Q: What is the target, and how does the starting design sit on it?

A: The target is the bacterial large ribosomal subunit protein uL24, and the binder is an antibody Fv. Every structure and change in binding described here is a model's prediction rather than an observation.

Target: MKIKKNDNVLVVKGKDRGKTGRVIAVFPKTSKIIVEGLNIYKKHAKPSPKYPQGGIMDVNMPISSANIQVICPNCSKATRVSFKNSGKDKRRVCRKCGEVIDATV

Starting design: VH: QVQLQQWGAGLLKPSETLSLTCAVYGVSLSKRLWYWIRQPPGKGLEWIGEIIGSGRTNYNPSLKSRVTISVDTSKNQFSLKLSSVTAADTAVYYCARDPGPEEGGRLVYDDIWGQGTMVTVSS VL: DIQMTQSPSSLSASVGDRVTITCRASQSIDFDLNWYQQKPGKAPKLLIYAAAILASGVPSRFSGSGSGTDFTLTISSLQPEDFATYYCQQDESTPYTFGQGTKLEIK

Structure prediction before any mutation:
């Protein structure tokens, strides 16, 4: 999957279009991600051992990766990423500025 | 408040080299894409090329053999050189910053342009 | 290079009219389409980013739509200050190409 945890992303389609945020979870099998603070729904939680009083709570629901673009940390453009072989490793690169976007040390 | 101020000679003879400088105030050059764009009188806009603060460039293939864009990080400036000019290079030249989202996830999408420099190539 | 074709090339309209300008890319550019407004003697000003996202300070009467190859800029109720030339621009791949422009004149 082209998107990784801790990427900054822009939502280009759907409910949260125009909003940005940090990826906090990635679900490769369904091509979905959770972005901090985006796609928030109110859920009425019934009383349970974990939430004895229940109530209304905010839930981060997954967003399709097709609706987002990665914000390049080098040029700040929203982009679809590509891959570049660097010896044995495959590195994500920004399609727009060409810089490597993986912040590996 | 971010501002771009540009300067350079506005009147050239054929075969001379166009040289323009863009100074950036209020932000560092270090991470955004910075553009040169031109507009011939009465005509549309043409992207000349770009530079990122690290110095990596990309040029319009139609101009690539004649264009150099460079950055001086100590002065927070970037520049355009276009060699071997002809009358076809007569245009208003703009420096500009890419309108990507602001760092830190803010919902602000803003472009920034220099004031423009009219460059005339005469005989 | 990706060619950007705007339609119409010029347009006359009255204050209060709904105005629609279209832009077609020669190949898919996903959502990577910007709209600019330019008044005579001035630098262009961004209106729309990524096909549909309104730029900072731009009035809500402006909107954009589309993806892939076909895009639309709409002004829902034309105002006297909307008198300008409008350009689409793709930023999917370099060189970032502009449409030929649409000159909007008031009747």
């Amino acid at each position: 999957m082209k998107i990784k945890k801790n990427d900054n992303v822009l939502v280009v389609k759907g409910k949260d279009r125009g909003k940005t945020g940090r990826v906090i979870a990635v679900f490769p099998k369904t091509s979905k991600i959770i972005v901090e603070g985006l796609n928030i729904y109110k859920k009425h939680a019934k009383p349970s051992p974990k939430y004895p009083q229940g109530g209304i709570m905010d839930v981060n629901m997954p967003i399709s990766s097709a609706n987002i673009q990665v914000i390049c940390p080098n040029c700040s453009k929203a982009t679809r990423v590509s891959f570049k072989n660097s010896g044995k490793d495959k590195r994500r690169v920004c399609r727009k500025c060409g810089e490597v976007i993986d912040a590996t040390v | 408040q971010v501002q771009l101020q540009q300067w350079g000679a506005g009147l050239l003879k054929p075969s001379e080299t166009l040289s323009l400088t863009c100074a950036v105030y209020g932000v560092s050059l270090s991470k955004r894409l910075w553009y040169w764009i031109r507009q011939p009188p009465g005509k549309g806009l043409e992207w000349i090329g770009e530079i990122i603060g690290s110095g990596r460039t990309n040029y319009n293939p139609s101009l690539k053999s004649r264009v150099t864009i460079s950055v001086d990080t100590s002065k927070n400036q970037f520049s355009l050189k276009l060699s071997s000019v002809t009358a076809a290079d007569t245009a208003v030249y703009y420096c500009a910053r890419d309108p990507g989202p602001e760092e830190g996830g803010r919902l602000v999408y803003d472009d920034i342009w220099g004031q423009g420099t009219m460059v005339t190539v005469s005989s | 290079d990706i060619q950007m074709t705007q339609s119409p090339s010029s347009l006359s309209a009255s204050v209060g009219d709904r105005v629609t300008i279209t832009c077609r890319a020669s190949q898919s550019i996903d959502f990577d389409l910007n709209w600019y407004q330019q008044k005579p003697g001035k630098a262009p000003k961004l209106l729309i980013y990524a096909a549909a996202i309104l730029a900072s300070g731009v009035p809500s009467r402006f909107s954009g739509s589309g993806s892939g190859t076909d895009f639309t800029l709409t002004i829902s109720s034309l105002q006297p200050e909307d008198f300008a030339t409008y350009y689409c621009q793709q930023d999917e791949s370099t060189p970032y190409t502009f449409g030929q422009g649409t000159k909007l004149e008031i009747k």

Numbering runs sequentially along each chain. H: and L: mark the binder's heavy and light chains; unprefixed residues are the target's.

Lys77 forms salt bridges with H:Asp98 and L:Asp91 and a hydrogen bond with H:Tyr35. Nearby, L:Asp30 pairs with Arg80, L:Glu92 with Arg95, L:Asp32 with Lys96 and H:Arg56 with Glu99. H:Leu33 and H:Ile52 rest against Cys75, while L:Phe31 covers Val12 and Lys13, and L:Ile53 lies on Leu10 and Gly18.

Q: What does H:K31Y/H:R106L, in CDR-H1 and CDR-H3, do in the first round?

A: It is inferior to the start by the score. H:Lys31 only grazes Pro73 and Asn74, and H:Arg106 has no stable contact. The variant cannot be placed reliably, so contacts offer no explanation.

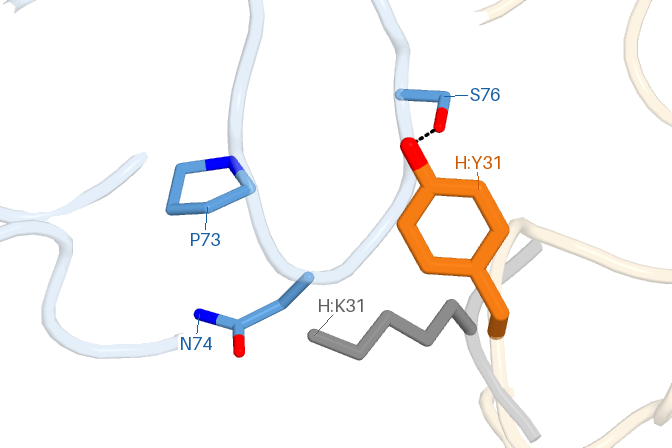
H:K31Y near Pro73, Asn74 and Ser76, with the old side chain gray, the new one orange and target residues blue. Dashes in these pictures mark polar contacts in a single prediction; some don't hold up in repeat predictions, and the text doesn't count them.

Q: And H:P99A/H:G100F, both in CDR-H3?

A: This is far superior by the score and becomes the running best. Position H:99 stays clear of the target, but H:Phe100 rests on Ser76, which glycine only brushed. H:Arg32 gains a hydrogen bond to Ser76, H:Pro101 reaches Leu10, and L:Asp91 adds a salt bridge to Lys96, although H:Tyr35 loses its bond and H:Arg56 its salt bridge. The loop may settle better, but neither mutation can be credited alone.

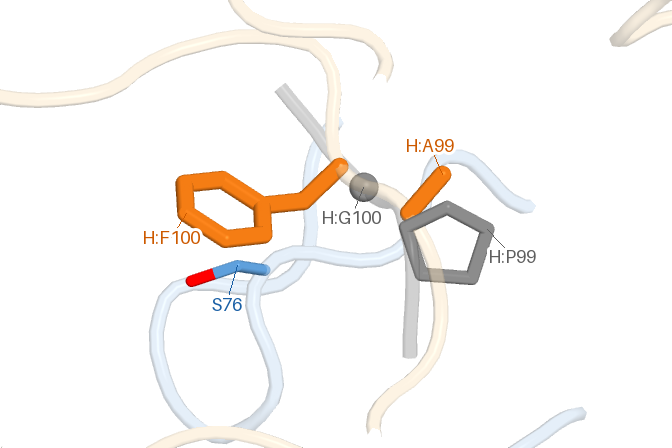
H:P99A/H:G100F beside Ser76.

Q: Building on that, what about H:E102Y/L:Y96G, in the two CDR3 loops?

A: By the score, it is inferior. Position H:102 remains marginal, skimming Thr20. Glycine removes the hydrogen bond that L:Tyr96 makes to the Lys96 backbone in the running best, and H:Leu107 leaves Thr20; either loss could contribute.

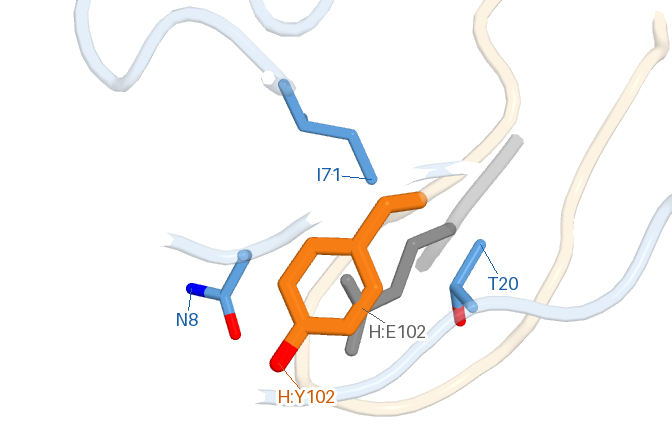
H:E102Y with Asn8, Thr20 and Ile71.

Q: How does H:Y109S/L:Y49I, in CDR-H3 and the light framework, fare?

A: It is about level by the score, and the running best stays. H:Tyr109's hydrogen bond to the Gly18 backbone disappears, as does L:Tyr49's faint touch on Leu10 and Ala78. New contacts from H:Gly104 to Thr20 and H:Arg106 to Lys19 may compensate.

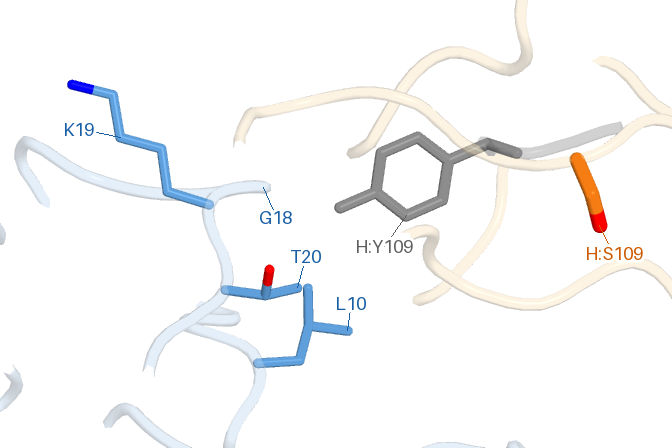
H:Y109S with Leu10, Gly18, Lys19 and Thr20.

Q: What comes of L:F31V/L:D91F, in CDR-L1 and CDR-L3?

A: The pair is far inferior by the score. Valine keeps Val12 but loses Lys13. L:Phe91 retains the backbone hydrogen bond to Lys96, yet an uncharged ring cannot replace aspartate's salt bridges to Lys77 and Lys96, which is plausibly the larger cost.

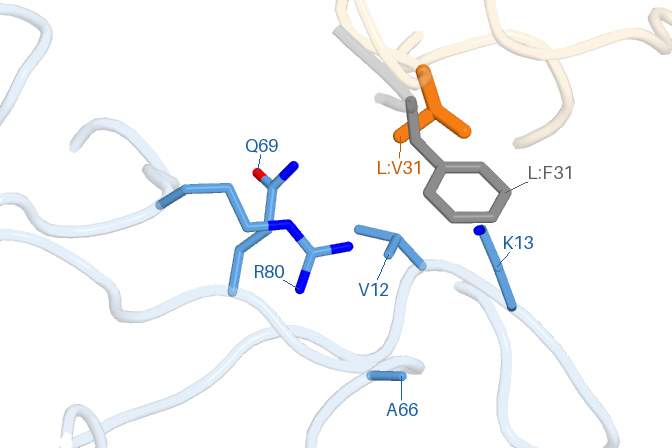
L:F31V with Val12, Lys13, Ala66, Gln69 and Arg80.

Q: And H:L33S/L:I53N, in CDR-H1 and CDR-L2?

A: That is far inferior by the score. Serine trades leucine's packing on Cys75, Lys77 and Cys97 for a hydrogen bond to Lys77. Asparagine bonds to the Gly18 backbone but gives up Leu10. H:Asp98 also loses its Lys77 salt bridge, though H:Glu50 gains one. The new polar contacts apparently do not repay the lost hydrophobic cover.

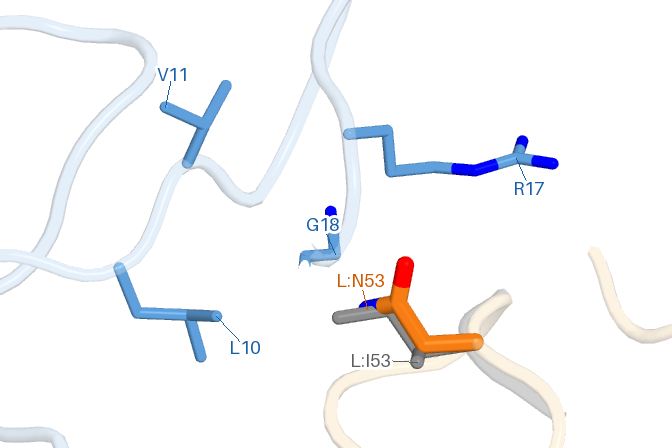
L:I53N with Leu10, Val11, Arg17 and Gly18.

Q: What happens with H:Y35F/H:R56F/L:F31W/L:D32F, across CDR-H1, CDR-H2 and CDR-L1?

A: The score rates it far inferior, and no dependable pose emerges. In the running best, H:Arg56 hydrogen-bonds to the Cys97 backbone, and L:Asp32 engages Gln69 and Lys96. Phenylalanine side chains can do neither job, and tryptophan might crowd Val12, but the cause is unresolved.

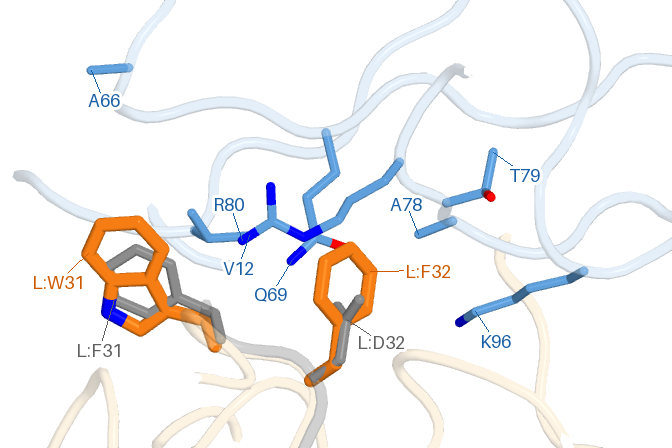
L:F31W/L:D32F with Val12, Gln69, Arg80, Lys96 and neighboring residues.

Q: What about H:G53P/H:R56K, both in CDR-H2?

A: It comes out inferior by the score. H:Pro53 just reaches Asn74, where glycine made no lasting contact. Lysine keeps the Cys97 backbone bond and forms a salt bridge with Glu99, but lacks arginine's packing on Gly98 and Glu99. That loss, or proline constraining the loop, may be responsible.

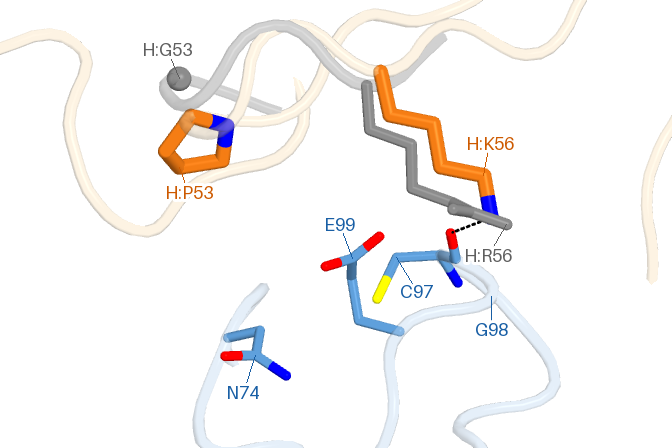
H:G53P/H:R56K with Asn74, Cys97, Gly98 and Glu99.

Q: How about H:R32S/H:I52W, in CDR-H1 and CDR-H2?

A: By the score, this is far inferior. H:Arg32 bonds to and lies against Ser76, and H:Ile52 fits against Asn74 and Cys75. Serine may be too short and tryptophan too bulky, though the variant's placement is too uncertain to tell.

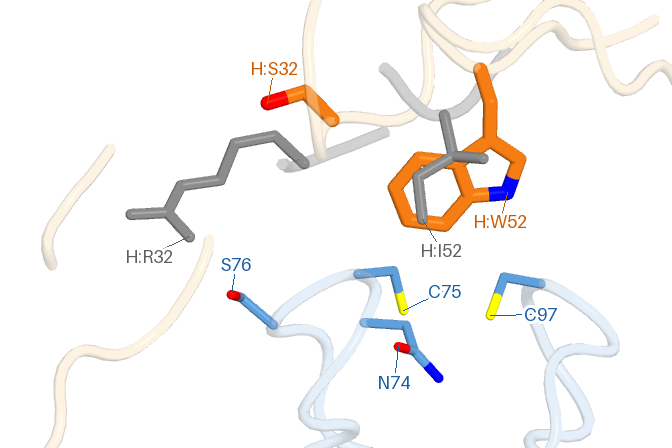
H:R32S/H:I52W with Asn74, Cys75, Ser76 and Cys97.

Q: What does H:R56K do alongside L:D91L?

A: The combination is far inferior by the score. Lysine now bonds to the Gly98 backbone instead of Cys97. Leucine resembles aspartate in shape but has no charge, and only grazes Lys77 and Lys96. The drop exceeds that of the earlier H:R56K variant, which suggests the missing salt bridges matter.

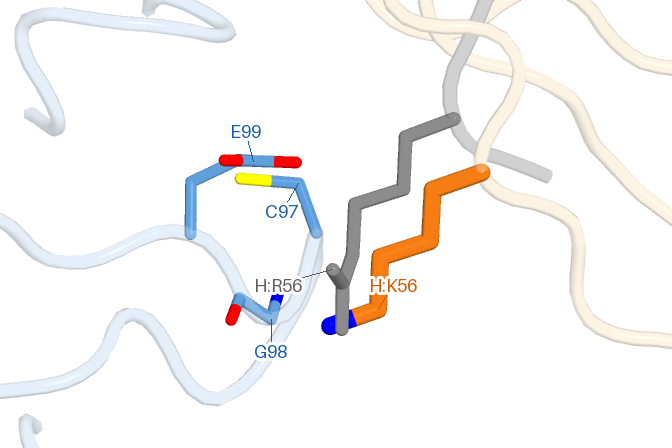
H:R56K with Cys97, Gly98 and Glu99.

Q: And H:R56S/H:L107G/H:Y109L/L:F31L, spanning CDR-H2, CDR-H3 and CDR-L1?

A: It proves far inferior by the score. All these side chains shrink, including H:Leu107, which rests on Lys19 and Thr20. Reduced coverage is a possible cause, but there is no trustworthy pose to check.

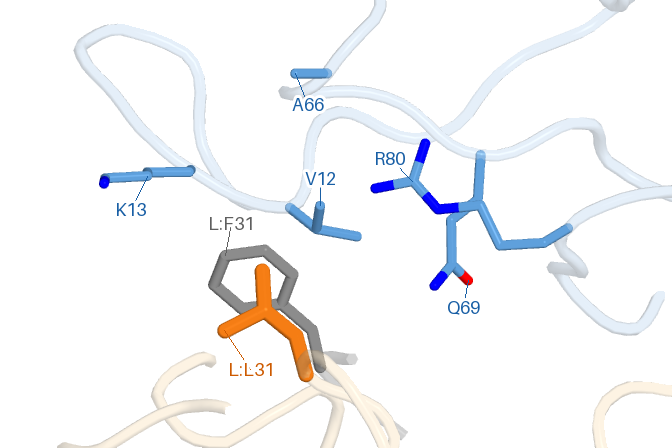
L:F31L, laid onto the earlier design's pose, with Val12, Lys13, Ala66, Gln69 and Arg80.

Q: What if H:K31Y is combined with H:D98M in CDR-H3?

A: The result is far inferior by the score. Tyrosine gains packing on Asn74, but neutral methionine hardly meets Lys77, where aspartate formed a salt bridge. H:Pro101 also leaves Leu10. Lys77 appears to need its acidic partners, although the mutations are not tested separately.

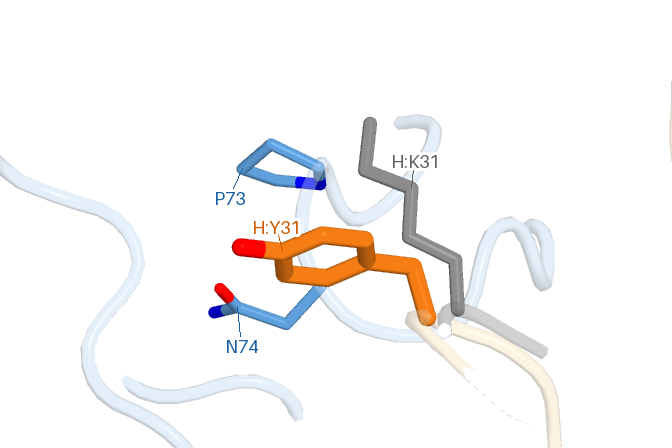
H:K31Y with Pro73 and Asn74.

Q: How does H:R56S/H:F100S/L:F31L/L:D32N, in CDR-H2, CDR-H3 and CDR-L1, compare?

A: It is inferior by the score, though much of the interface survives. H:Ser56 hydrogen-bonds to Glu99, H:Ser100 to the Ser76 backbone, and L:Leu31 still covers Val12 and Lys13. L:Asn32 keeps Gln69 but reduces the Lys96 salt bridge to a hydrogen bond, and H:Arg32 loses its bond to Ser76. Several modest losses may add up.

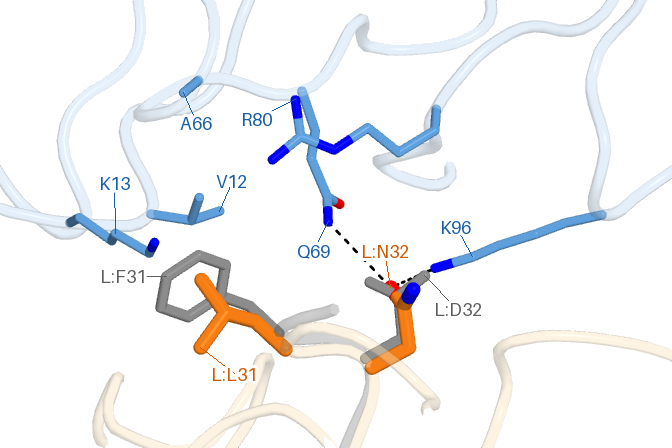
L:F31L/L:D32N with Val12, Lys13, Ala66, Gln69, Arg80 and Lys96.

Q: What about L:D30S/L:I53V, in CDR-L1 and CDR-L2?

A: The score makes it far inferior. Serine loses the Arg80 salt bridge, although L:Glu92 picks one up. Valine, one carbon shorter than isoleucine, keeps Gly18 but loses Leu10 and Arg17. As with asparagine earlier, uncovering Leu10 may be costly.

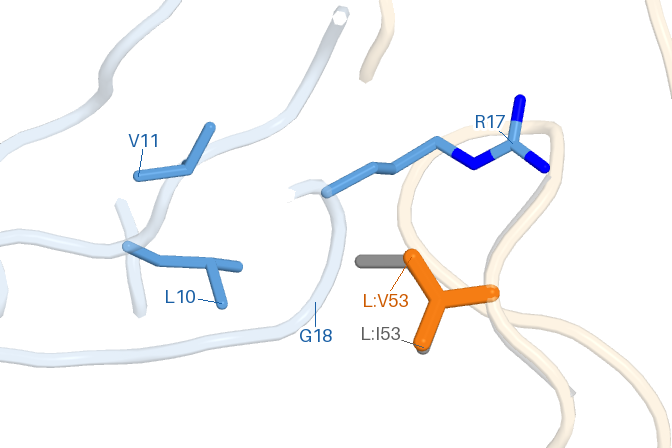
L:I53V with Leu10, Val11, Arg17 and Gly18.

Q: And L:Y49F/L:D91S, in the light framework and CDR-L3?

A: This one is inferior by the score. Position L:49 remains a glancing contact with Leu10. L:Ser91 only brushes Lys96 and forms neither salt bridge. Every variant replacing L:Asp91 falls behind, consistent with a need for negative charge there.

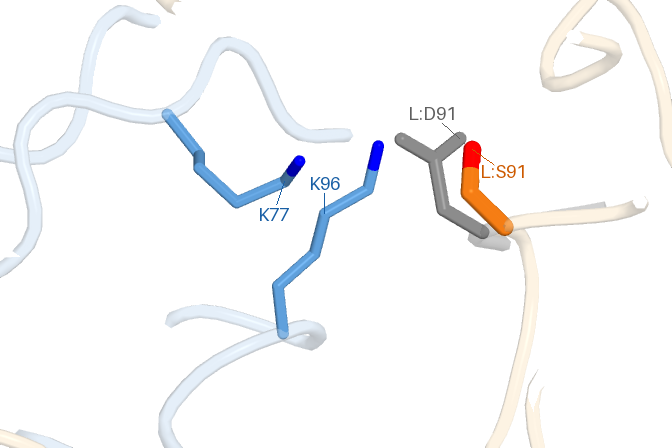
L:D91S with Lys77 and Lys96.

Q: What comes of H:P101N/L:D30T/L:F31Y/L:A52S, in CDR-H3, CDR-L1 and CDR-L2?

A: It is superior by the score and becomes the running best. L:Ser52 adds a hydrogen bond to Arg17 while keeping alanine's packing, and L:Tyr31 still covers Val12 and Lys13. H:Asn101 gives up proline's contacts with Leu10 and Ile71, which H:Phe100 now covers along with Thr20. H:Tyr35 regains its bond to Lys77, and H:Arg56 its Glu99 salt bridge. L:Thr30 loses the Arg80 salt bridge, so that pairing seems dispensable here. No single mutation can claim the gain.

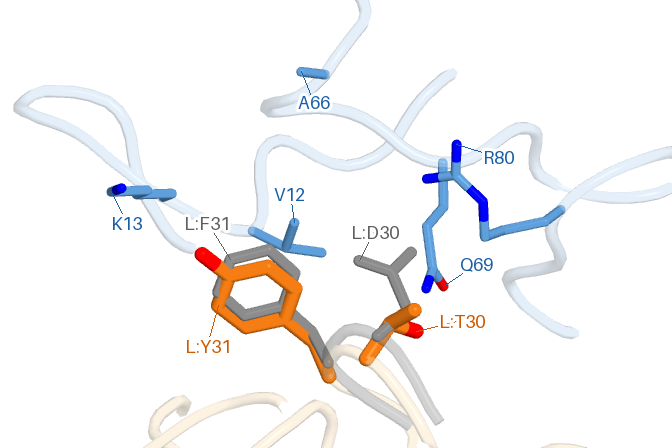
L:D30T/L:F31Y with Val12, Lys13, Ala66, Gln69 and Arg80.

Q: From that design, what does H:A99E/H:F100L in CDR-H3 do?

A: By the score, it is far inferior. Glutamate loses the packing that H:Ala99 now has on Ser76. Leucine keeps only Ile71, losing Leu10, Thr20 and the backbone-to-backbone hydrogen bond with Ser76. H:Tyr109 also rearranges around Lys77. A small residue followed by a broad ring seems to seat this loop better.

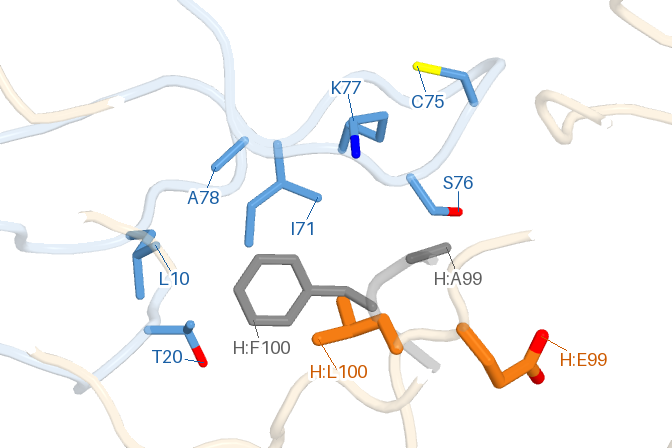
H:A99E/H:F100L with Leu10, Thr20, Ile71 and the stretch from Cys75 to Ala78.

Q: And H:R32Y/H:D98K/H:A99E/H:F100L, in CDR-H1 and CDR-H3?

A: It is far inferior by the score, with no reliable placement. Beyond the previous pair, it replaces H:Arg32, a partner of Ser76, and puts a positive charge where H:Asp98 pairs with Lys77. Repulsion is plausible, but the previous pair already does badly without it.

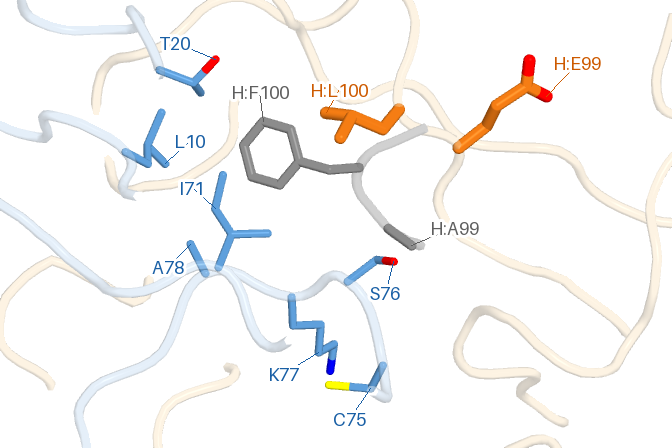
H:A99E/H:F100L with Leu10, Thr20, Ile71, Cys75, Ser76, Lys77 and Ala78.

Q: Which design is best overall?

A: The one carrying H:P99A/H:G100F/H:P101N/L:D30T/L:F31Y/L:A52S. It is far superior to the start by the score, and its predicted interface is moderately confident.

Final design: VH: QVQLQQWGAGLLKPSETLSLTCAVYGVSLSKRLWYWIRQPPGKGLEWIGEIIGSGRTNYNPSLKSRVTISVDTSKNQFSLKLSSVTAADTAVYYCARDAFNEEGGRLVYDDIWGQGTMVTVSS VL: DIQMTQSPSSLSASVGDRVTITCRASQSITYDLNWYQQKPGKAPKLLIYAASILASGVPSRFSGSGSGTDFTLTISSLQPEDFATYYCQQDESTPYTFGQGTKLEIK

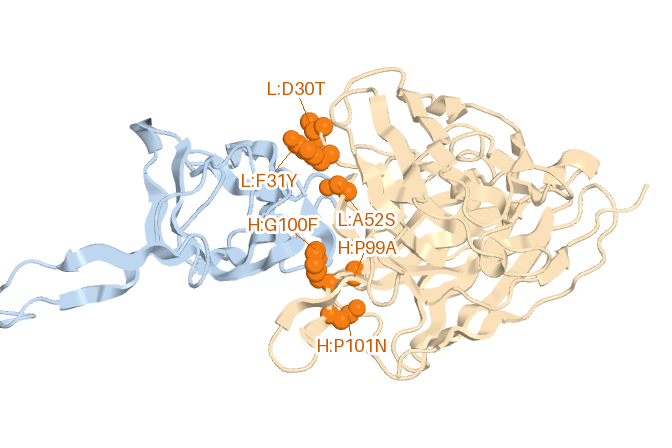
The whole final complex, with the target pale blue, the binder pale orange and side chains that differ from the start as orange spheres.

Q: What does this target want from a binder?

A: The predictions favor acidic side chains facing its basic residues: H:Asp98 and L:Asp91 at Lys77, L:Asp91 also at Lys96, and L:Glu92 at Arg95. Hydrogen bonds complete the polar contacts, from H:Tyr35 and H:Tyr109 to Lys77, H:Arg32 to Ser76, L:Asp32 to Gln69 and L:Ser52 to Arg17, while H:Arg56 pairs with Glu99.

They also favor well-fitted hydrophobic cover: H:Phe100, beside a small H:Ala99, over Leu10, Thr20 and Ile71; L:Ile53 on Leu10 and Arg17; an aromatic ring at L:31 over Val12 and Lys13; and H:Leu33 and H:Ile52 around Cys97.

Since mutations always come in groups, each position's importance is inferred. With that caveat, the predictions argue against neutralizing H:Asp98 or L:Asp91, shrinking H:Phe100 or L:Ile53, exchanging hydrophobic packing for small polar groups, and putting bulky rings in place of the polar H:Arg56 and L:Asp32.